Scientist: The surface this nanobody covers on serine O-acetyltransferase from Bacillota is a patchwork of loops and helices, with acidic side chains beside greasy ones.

The target sequence is MSDLLIARARAALFEVIDPELGINIVDLGLVYDVQVNDDHATIKMTLTTPGCPLHDSIKNGVKSRLMLIDGINHVTVNLVWEPAWTPANMSSRALEKLS

The starting binder is QVKLQESGGGLVQPGESLTLSCAVSVRLSRPYELGWYRQAPGKQREMVASIFGSRYTNYLDSVKGRFTVSRDNTKNTVKLQMNSLKPEDTAIYYCNAIRYTTGEGEEYWGQGTQVTVSS

Backbone model:
């Protein structure tokens, strides 16, 4: 069912790491939505600016991790800029790592 | 504990540029949210620009494309490059730092530097 694939997709996103901060993109609060329809995963997420060099590294990390999931054959990463990301988006796990 | 000291304010003509600098008393290699706020007379203080890490930036819409925030961890400074200045940019500019922790974040402010763009 799609709920199981969504849960697996979210778990996989925990393995996509911001290389500067050493924190996964879910705990950073960069992931706004995860949907799976049939075999197509759609990830709504942000970075801080459209010109960020980190775009390709993180997008490729998302696509490669999700493509490993049995039942997912297509991945779309939708980068959005609203709402703007702030450090308040970070989880308590992320804040602990920065302490 | 964290002390912030702004410099670089002054009087300029419209269309000119200024660079504000903020000296920070702690190592910037740790992740602080650093930024610039401004307050014009009779107005609320507003965020102008912020930076977290080296690349997570935000800007007030009215300054986007004209202002650039940056940090230099070697010199422990935060800078605001202000280009194409307008009279509407006239305000006291404050340096701000937030250290996020598992409790409430610790927030620090400088004393401010005046920027005046003649009308």
């Amino acid at each position: 069912m799609s709920d199981l694939l969504i849960a697996r997709a979210r778990a996989a996103l925990f393995e996509v790491i911001d290389p500067e901060l050493g924190i996964n993109i879910v705990d950073l609060g960069l992931v706004y939505d995860v949907q799976v329809n049939d075999d197509h995963a759609t990830i709504k997420m942000t970075l801080t600016t459209p010109g960020c060099p980190l775009h390709d590294s993180i997008k490729n990390g998302v696509k490669s991790r999700l493509m490993l999931i049995d039942g997912i054959n297509h991945v779309t990463v939708n980068l959005v800029w609203e709402p703007a990301w702030t450090p308040a988006n970070m989880s308590s796990r992320a804040l602990e790592k920065l302490s | 504990q964290v002390k912030l000291q702004e410099s670089g304010g002054g009087l300029v003509q419209p269309g000119e540029s200024l660079t504000l600098s903020c000296a920070v008393s702690v190592r910037l290699s740790r992740p602080y949210e650093l930024g610039w706020y401004r307050q014009a007379p009779g107005k609320q203080r507003e965020m102008v620009a912020s930076i977290f890490g080296s690349r997570y930036t935000n800007y007030l819409d009215s300054v986007k494309g004209r202002f650039t925030v940056s940090r230099d961890n070697t010199k422990n400074t935060v800078k605001l490059q202000m280009n194409s200045l307008k009279p509407e940019d006239t305000a006291i500019y404050y340096c701000n730092a937030i250290r996020y922790t598992t409790g409430e974040g610790e927030e620090y402010w400088g004393q401010g530097t005046q920027v005046t763009v003649s009308s």

What touches what?

Colleague: Every structure and outcome here is computed, not measured. Numbering runs sequentially along each chain, with no antibody scheme. The binder's CDR2 meets target D18, E20, T48 and W85, while CDR1 and CDR3 reach P87 and the tail around L95 and L98. Each mutant is compared with the parent, the best design so far.

Scientist: With T57->Q + T102->Q, would the binder hold on more firmly?

Colleague: No, less firmly by prediction, so the parent stays. Binder T57 in CDR2 grazes target T48 and T49, and T102 in CDR3 rests on L95 and E96. Longer glutamines may fit poorly, but the mutant has no reliable pose to show which one matters.

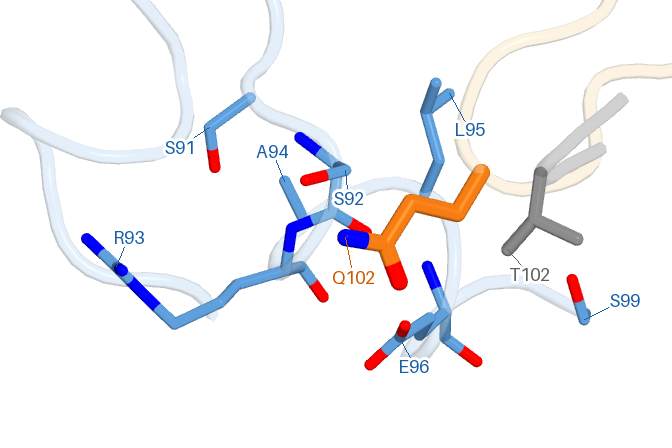
T102->Q laid onto the parent's pose near target L95 and E96, with the old side chain gray, the new one orange and the target blue. The close-ups each come from a single predicted structure, whose polar contacts are dashed; the description keeps to bonds found in a majority of the models.

Scientist: Does binding rise after G105->E?

Colleague: Yes, it is predicted to rise, and this becomes the parent. Neither residue at this CDR3 position touches the target steadily, though binder Y100 gains a contact with target A88. Replacing flexible glycine might steady the loop, but the contacts don't establish that.

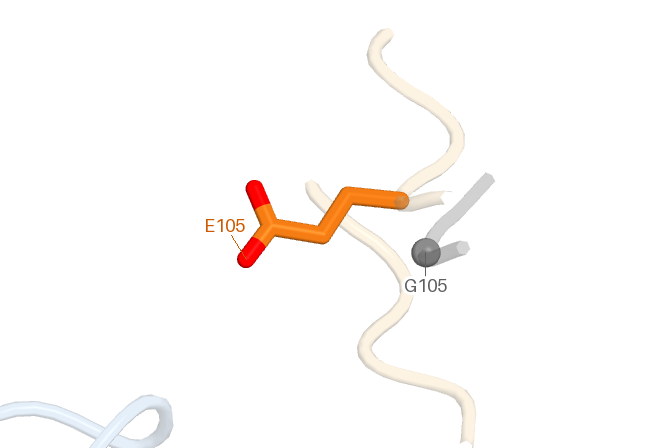
G105->E, with no target residue close enough to draw.

Scientist: Could P31->N + Y100->F + T102->P + E104->D cost some grip?

Colleague: No, the modelled grip tightens, and all four carry forward. In CDR1, N31 keeps proline's contact with target L98 and adds S99. F100 lies on target P87 and A88 as tyrosine does, while P102 adds L95 to threonine's S92 and E96. Position 104 stays clear of the target. Binder R30 also gains hydrogen bonds to the backbone of target L21 and K97. The credit belongs to the group.

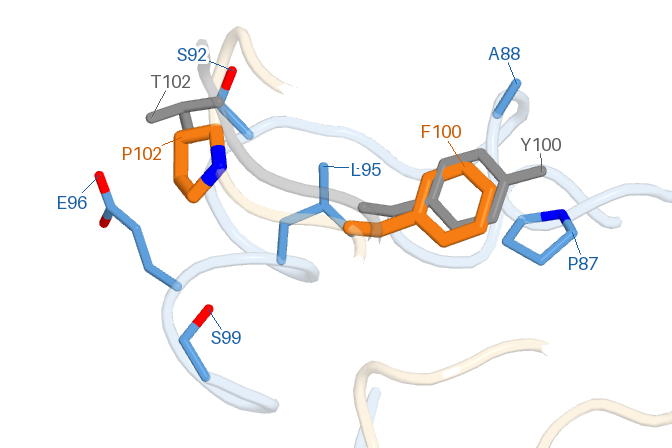
Y100->F and T102->P beside target P87, A88, S92, L95 and E96.

Scientist: Does S29->P + E107->N weaken or strengthen the association?

Colleague: It strengthens it in the prediction, making a new parent. Proline brings CDR1 position 29 against target S99, where serine has no lasting contact; CDR3 position 107 has none either way. Binder R30 trades its bond to target K97 for a backbone pairing with L98. Proline may help shape CDR1, though its effect isn't isolated.

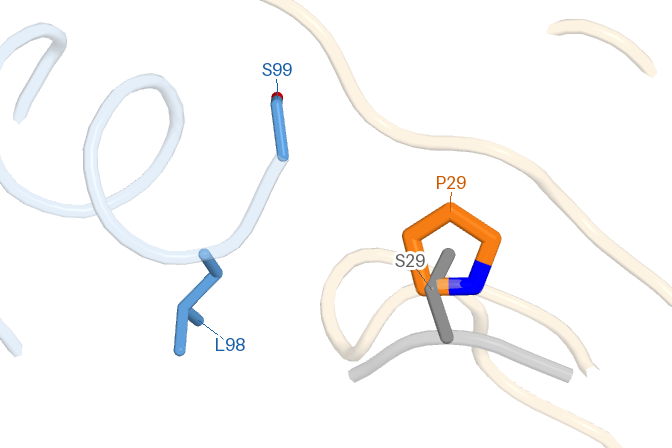
S29->P beside target L98 and S99.

Scientist: What would you expect from R30->K + S54->G + Y56->H + F100->E?

Colleague: Expect much weaker binding, so it is dropped. In the parent, R30 bonds to the target's L21 and L98 backbone, S54 to E20, and Y56 to D18. The mutant can't be placed with confidence. Losing hydroxyls and putting a charge against nonpolar target P87 and A88 could each contribute.

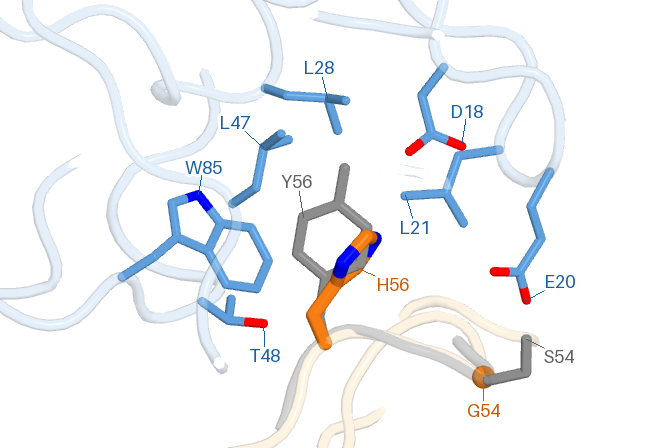
Y56->H and S54->G laid onto the parent's pose near target D18, E20, L21 and W85.

Scientist: Does S54->P favour or disfavour binding?

Colleague: It disfavours predicted binding, and serine stays. Binder S54 in CDR2 hydrogen-bonds to target E20 through both backbone and side chain, whereas proline merely leans on it. Proline has neither a backbone NH nor a hydroxyl to offer a carboxylate, which probably explains the loss.

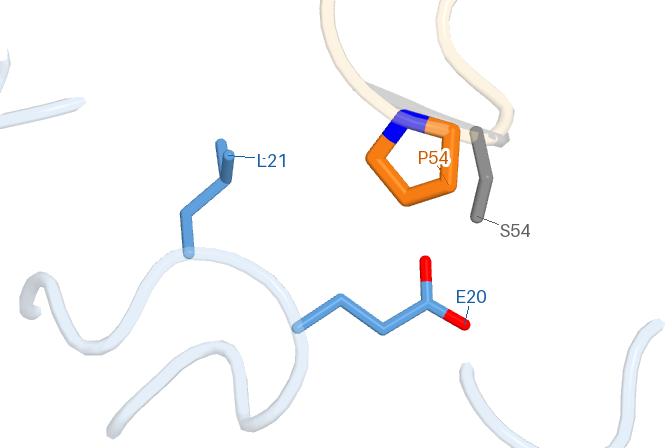
S54->P beside target E20 and L21.

Scientist: Would N31->A + F100->Y give a firmer hold?

Colleague: No, a less firm one is predicted, and the parent stands. Binder N31 now hydrogen-bonds to target S99, which alanine no longer touches. A31 pairs with the L98 backbone, but binder R30 loses that pairing and P29 leaves S99. Y100 keeps phenylalanine's contacts, so I suspect the CDR1 change, without being able to separate the two.

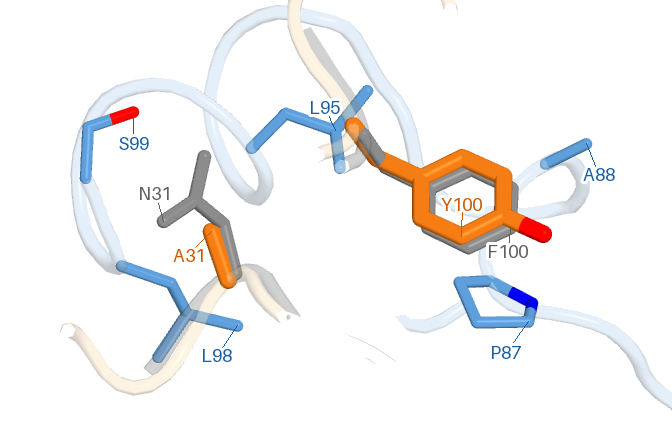
N31->A and F100->Y near target P87, A88, L98 and S99.

Scientist: Does binding rise after E33->Y + F52->Y + F100->Y + T101->R?

Colleague: No, it falls steeply in the prediction, and none is kept. Binder E33 and F100 touch target P87, F52 nestles against W85, P87, M90 and L98, and T101 only brushes L95. Extra bulk and hydroxyls may crowd this greasy patch, but no trustworthy pose emerges to check.

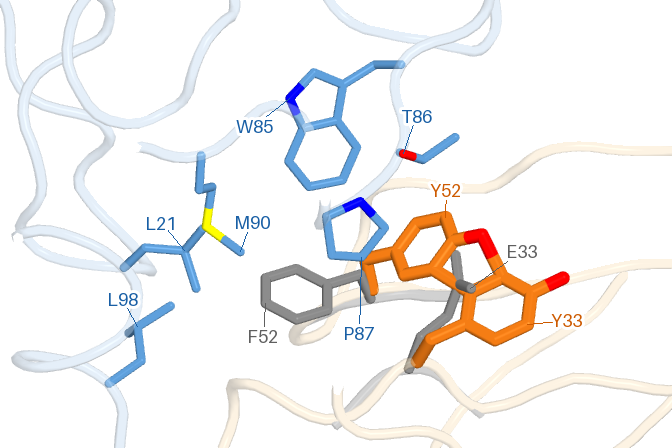
F52->Y and E33->Y laid onto the parent's pose near target W85, P87, M90 and L98.

Scientist: Could T57->A + F100->I loosen the grip?

Colleague: Yes, the modelled grip loosens greatly, so the parent remains. Binder position 57 goes from skimming target T48 and T49 to skimming only T49. I100 keeps target P87 but swaps A88 for L95, and binder N31 loses its bond to S99. A branched side chain may substitute poorly for a flat ring, though alanine could share the blame.

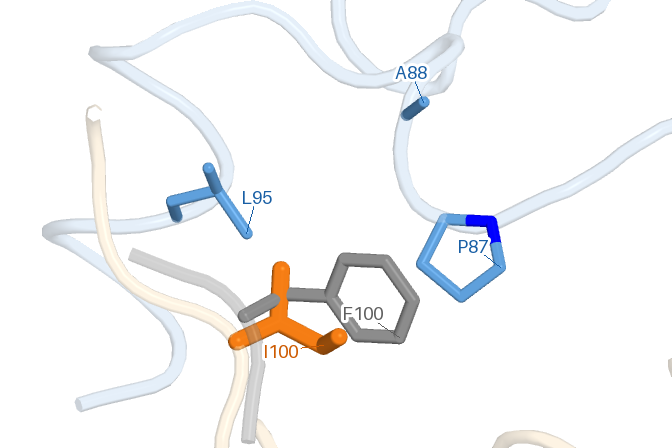
F100->I beside target P87, A88 and L95.

Scientist: Does R55->V weaken or strengthen the association?

Colleague: Neither, as predicted, and arginine stays. Valine preserves the packing on target C52 and L54 while losing a backbone hydrogen bond to T48. The starting design's salt bridge from binder R55 to target D18 is already absent in this parent, which may be why the charge seems dispensable.

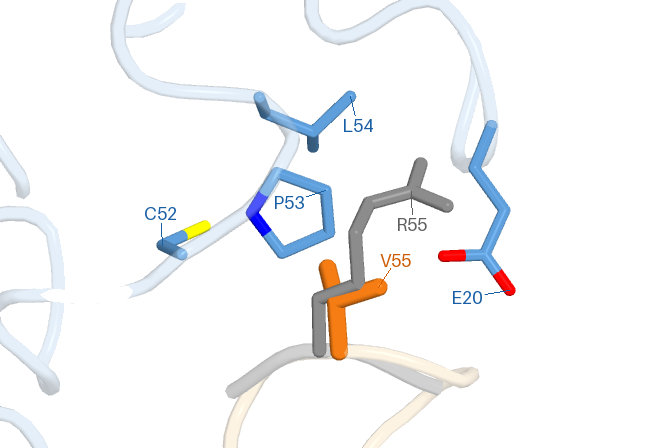
R55->V beside target C52, P53 and L54.

Scientist: What would you expect from F100->M?

Colleague: Expect weaker binding, so phenylalanine is retained. Methionine reaches target P87 but not A88, and binder N31 again loses its bond to S99. As a lone replacement, it suggests that greasiness isn't enough here. Aromatic rings stack well against proline, and a flexible chain may cover the site less well.

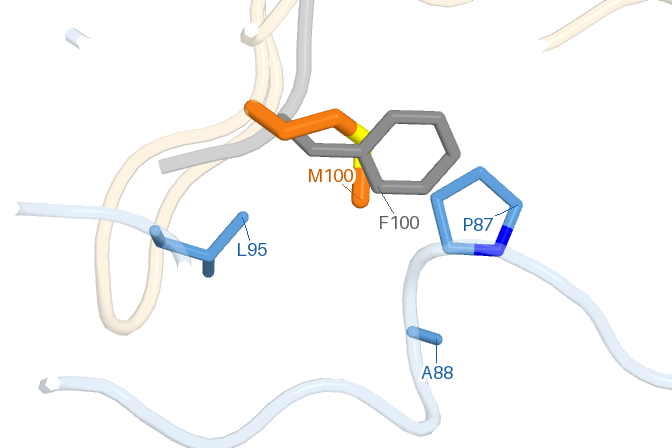
F100->M beside target P87, A88 and L95.

Scientist: How does S54->N + Y56->W bear on binding?

Colleague: It strongly disfavours predicted binding and is set aside. N54 keeps only the backbone bond to target E20. W56 retains tyrosine's bond to D18 and its packing on L21, L30, T48 and W85, even adding L28. Yet binder R30, N31 and N58 lose their bonds to target L21, S99 and W85, respectively. The larger side chains may push the rest of the interface out of alignment.

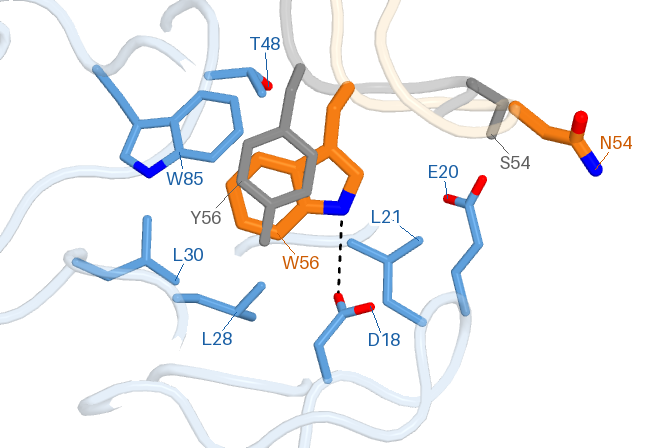
Y56->W and S54->N among target D18, E20, L21, L28 and W85.

Scientist: With R30->A + N31->H + Y59->Q + F100->N, would the binder hold more firmly?

Colleague: No, far less firmly by prediction, and the parent is unchanged. The replacements remove binder side chains that bond to target L21 and S99, along with the ring on P87 and A88; Y59 has no stable contact to lose. Those losses could add up, but the mutant's placement is too uncertain to say.

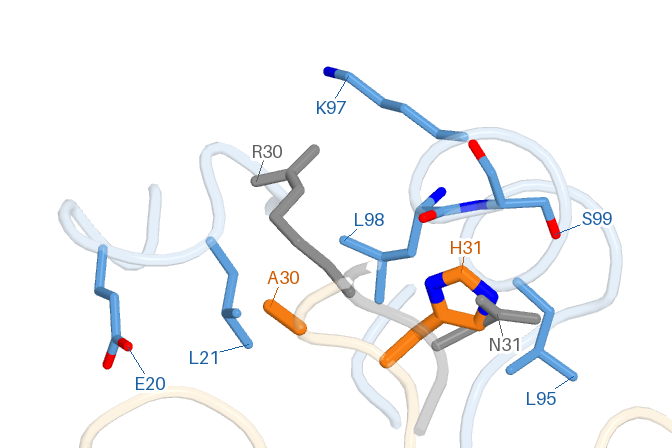
N31->H and R30->A laid onto the parent's pose near target L21, L98 and S99.

Scientist: Does binding rise after E105->Y?

Colleague: No, computed binding falls, and glutamate stays. Binder E105 only just reaches target A88, and tyrosine makes no persistent contact. Glutamate thus outdoes both glycine and tyrosine, for reasons so slight a contact doesn't explain.

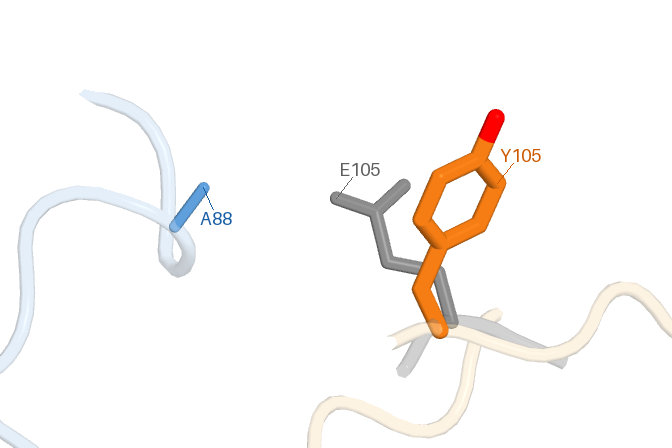
E105->Y near target A88.

Scientist: Could Y59->I cost any grip?

Colleague: No, the predicted grip is about the same, and the replacement isn't adopted. Neither side chain at this CDR2 position engages the target steadily. Binder T57 picks up a backbone hydrogen bond to target T48, with no clear benefit.

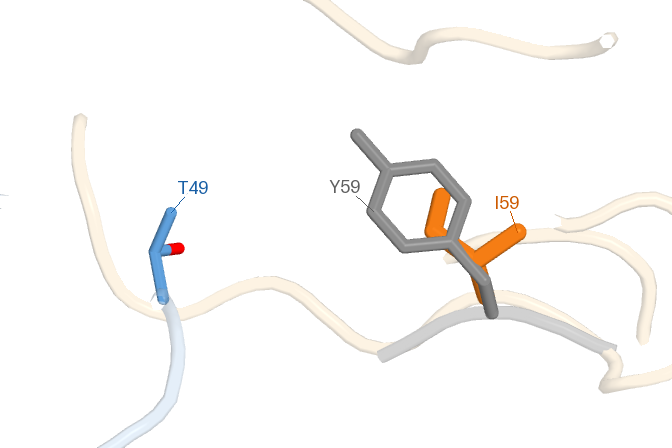
Y59->I near target T49.

Scientist: Does N58->V weaken or strengthen the association?

Colleague: It weakens the modelled association, so asparagine remains. Binder N58 in CDR2 hydrogen-bonds to the backbone of target W85, while valine hardly reaches that residue. The site seems to need a polar partner for the main chain, which valine's side chain cannot supply.

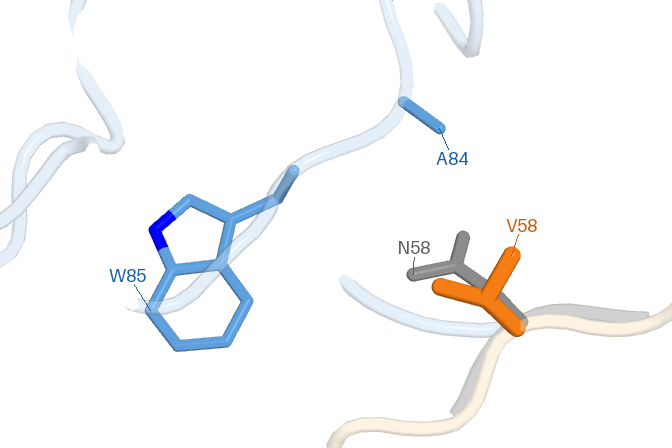
N58->V beside target A84 and W85.

Scientist: What would you expect from N31->H + F52->S + N58->D + F100->L?

Colleague: Expect far weaker binding, and nothing carries forward. Both binder phenylalanines on target P87 disappear, as do the asparagines that bond to S99 and W85. Serine is small and polar for so greasy a patch, and aspartate lacks asparagine's donor group. Without a dependable pose, these remain possible causes.

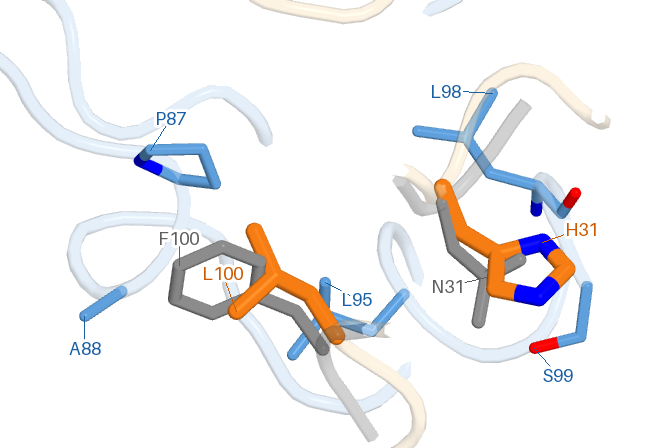
F100->L and N31->H laid onto the parent's pose near target P87, A88, L98 and S99.

Scientist: Does Y56->E + E105->A favour or disfavour binding?

Colleague: It heavily disfavours binding in the prediction, and the parent holds. Binder Y56 bonds to target D18 and sits among L21, L30, T48 and W85. Glutamate would bring a negative charge beside an acid in largely nonpolar surroundings. That is a plausible cause, but E105, at the edge of target A88, goes too, and no convincing pose results.

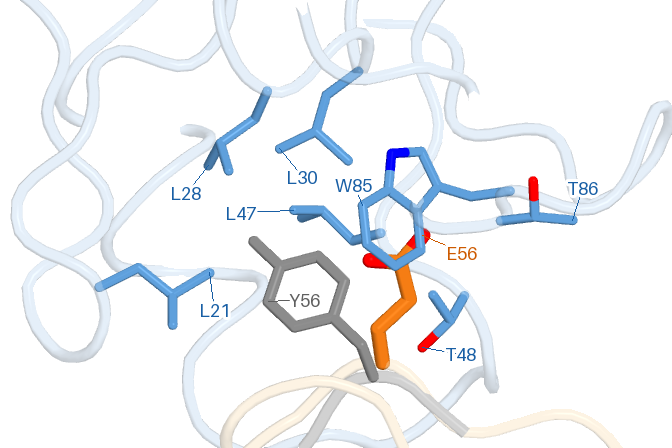
Y56->E laid onto the parent's pose among target L21, L30, T48 and W85.

Scientist: Which design comes out best overall?

Colleague: The one carrying S29->P + P31->N + Y100->F + T102->P + E104->D + G105->E + E107->N. Its predicted binding is far better than the starting binder's, with moderate confidence in the interface.

Its sequence is QVKLQESGGGLVQPGESLTLSCAVSVRLPRNYELGWYRQAPGKQREMVASIFGSRYTNYLDSVKGRFTVSRDNTKNTVKLQMNSLKPEDTAIYYCNAIRFTPGDEENYWGQGTQVTVSS

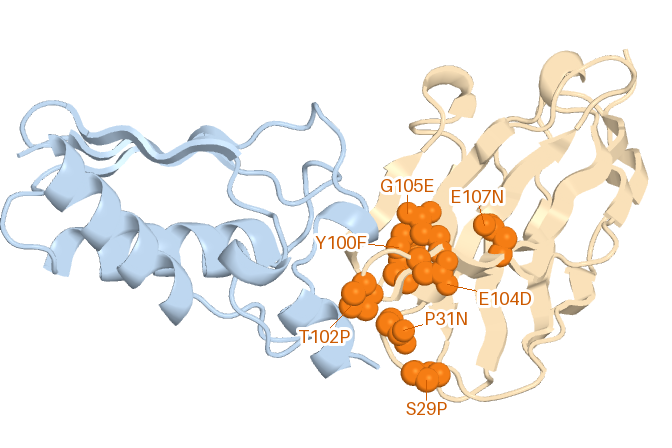
The whole final complex, with the target pale blue, the binder pale orange and side chains that differ from the start as orange spheres.

Scientist: So what does this target want from a binder?

Colleague: The predictions favour aromatic packing flanked by well-placed hydrogen bonds. Single replacements support a ring at binder 100 over target P87 and A88, serine at 54 for target E20, and asparagine at 58 for the W85 backbone. They also support glutamate at 105, for unclear reasons.

On evidence from combined replacements, they favour keeping F52 on the greasy patch around target W85 and M90, and Y56 bonded to D18. The same goes for binder P29, R30 and N31 along the target's tail at L98 and S99, and P102 against S92 and L95. Binder positions 55 and 59 look more tolerant, accepting valine and isoleucine respectively.

The predictions argue against proline at 54, a nonpolar side chain at 58 and giving up the ring at 100. More tentatively, avoid acids at 56 or 100, and extra bulk at 54 and 56, where a local gain in packing can come with lost hydrogen bonds elsewhere.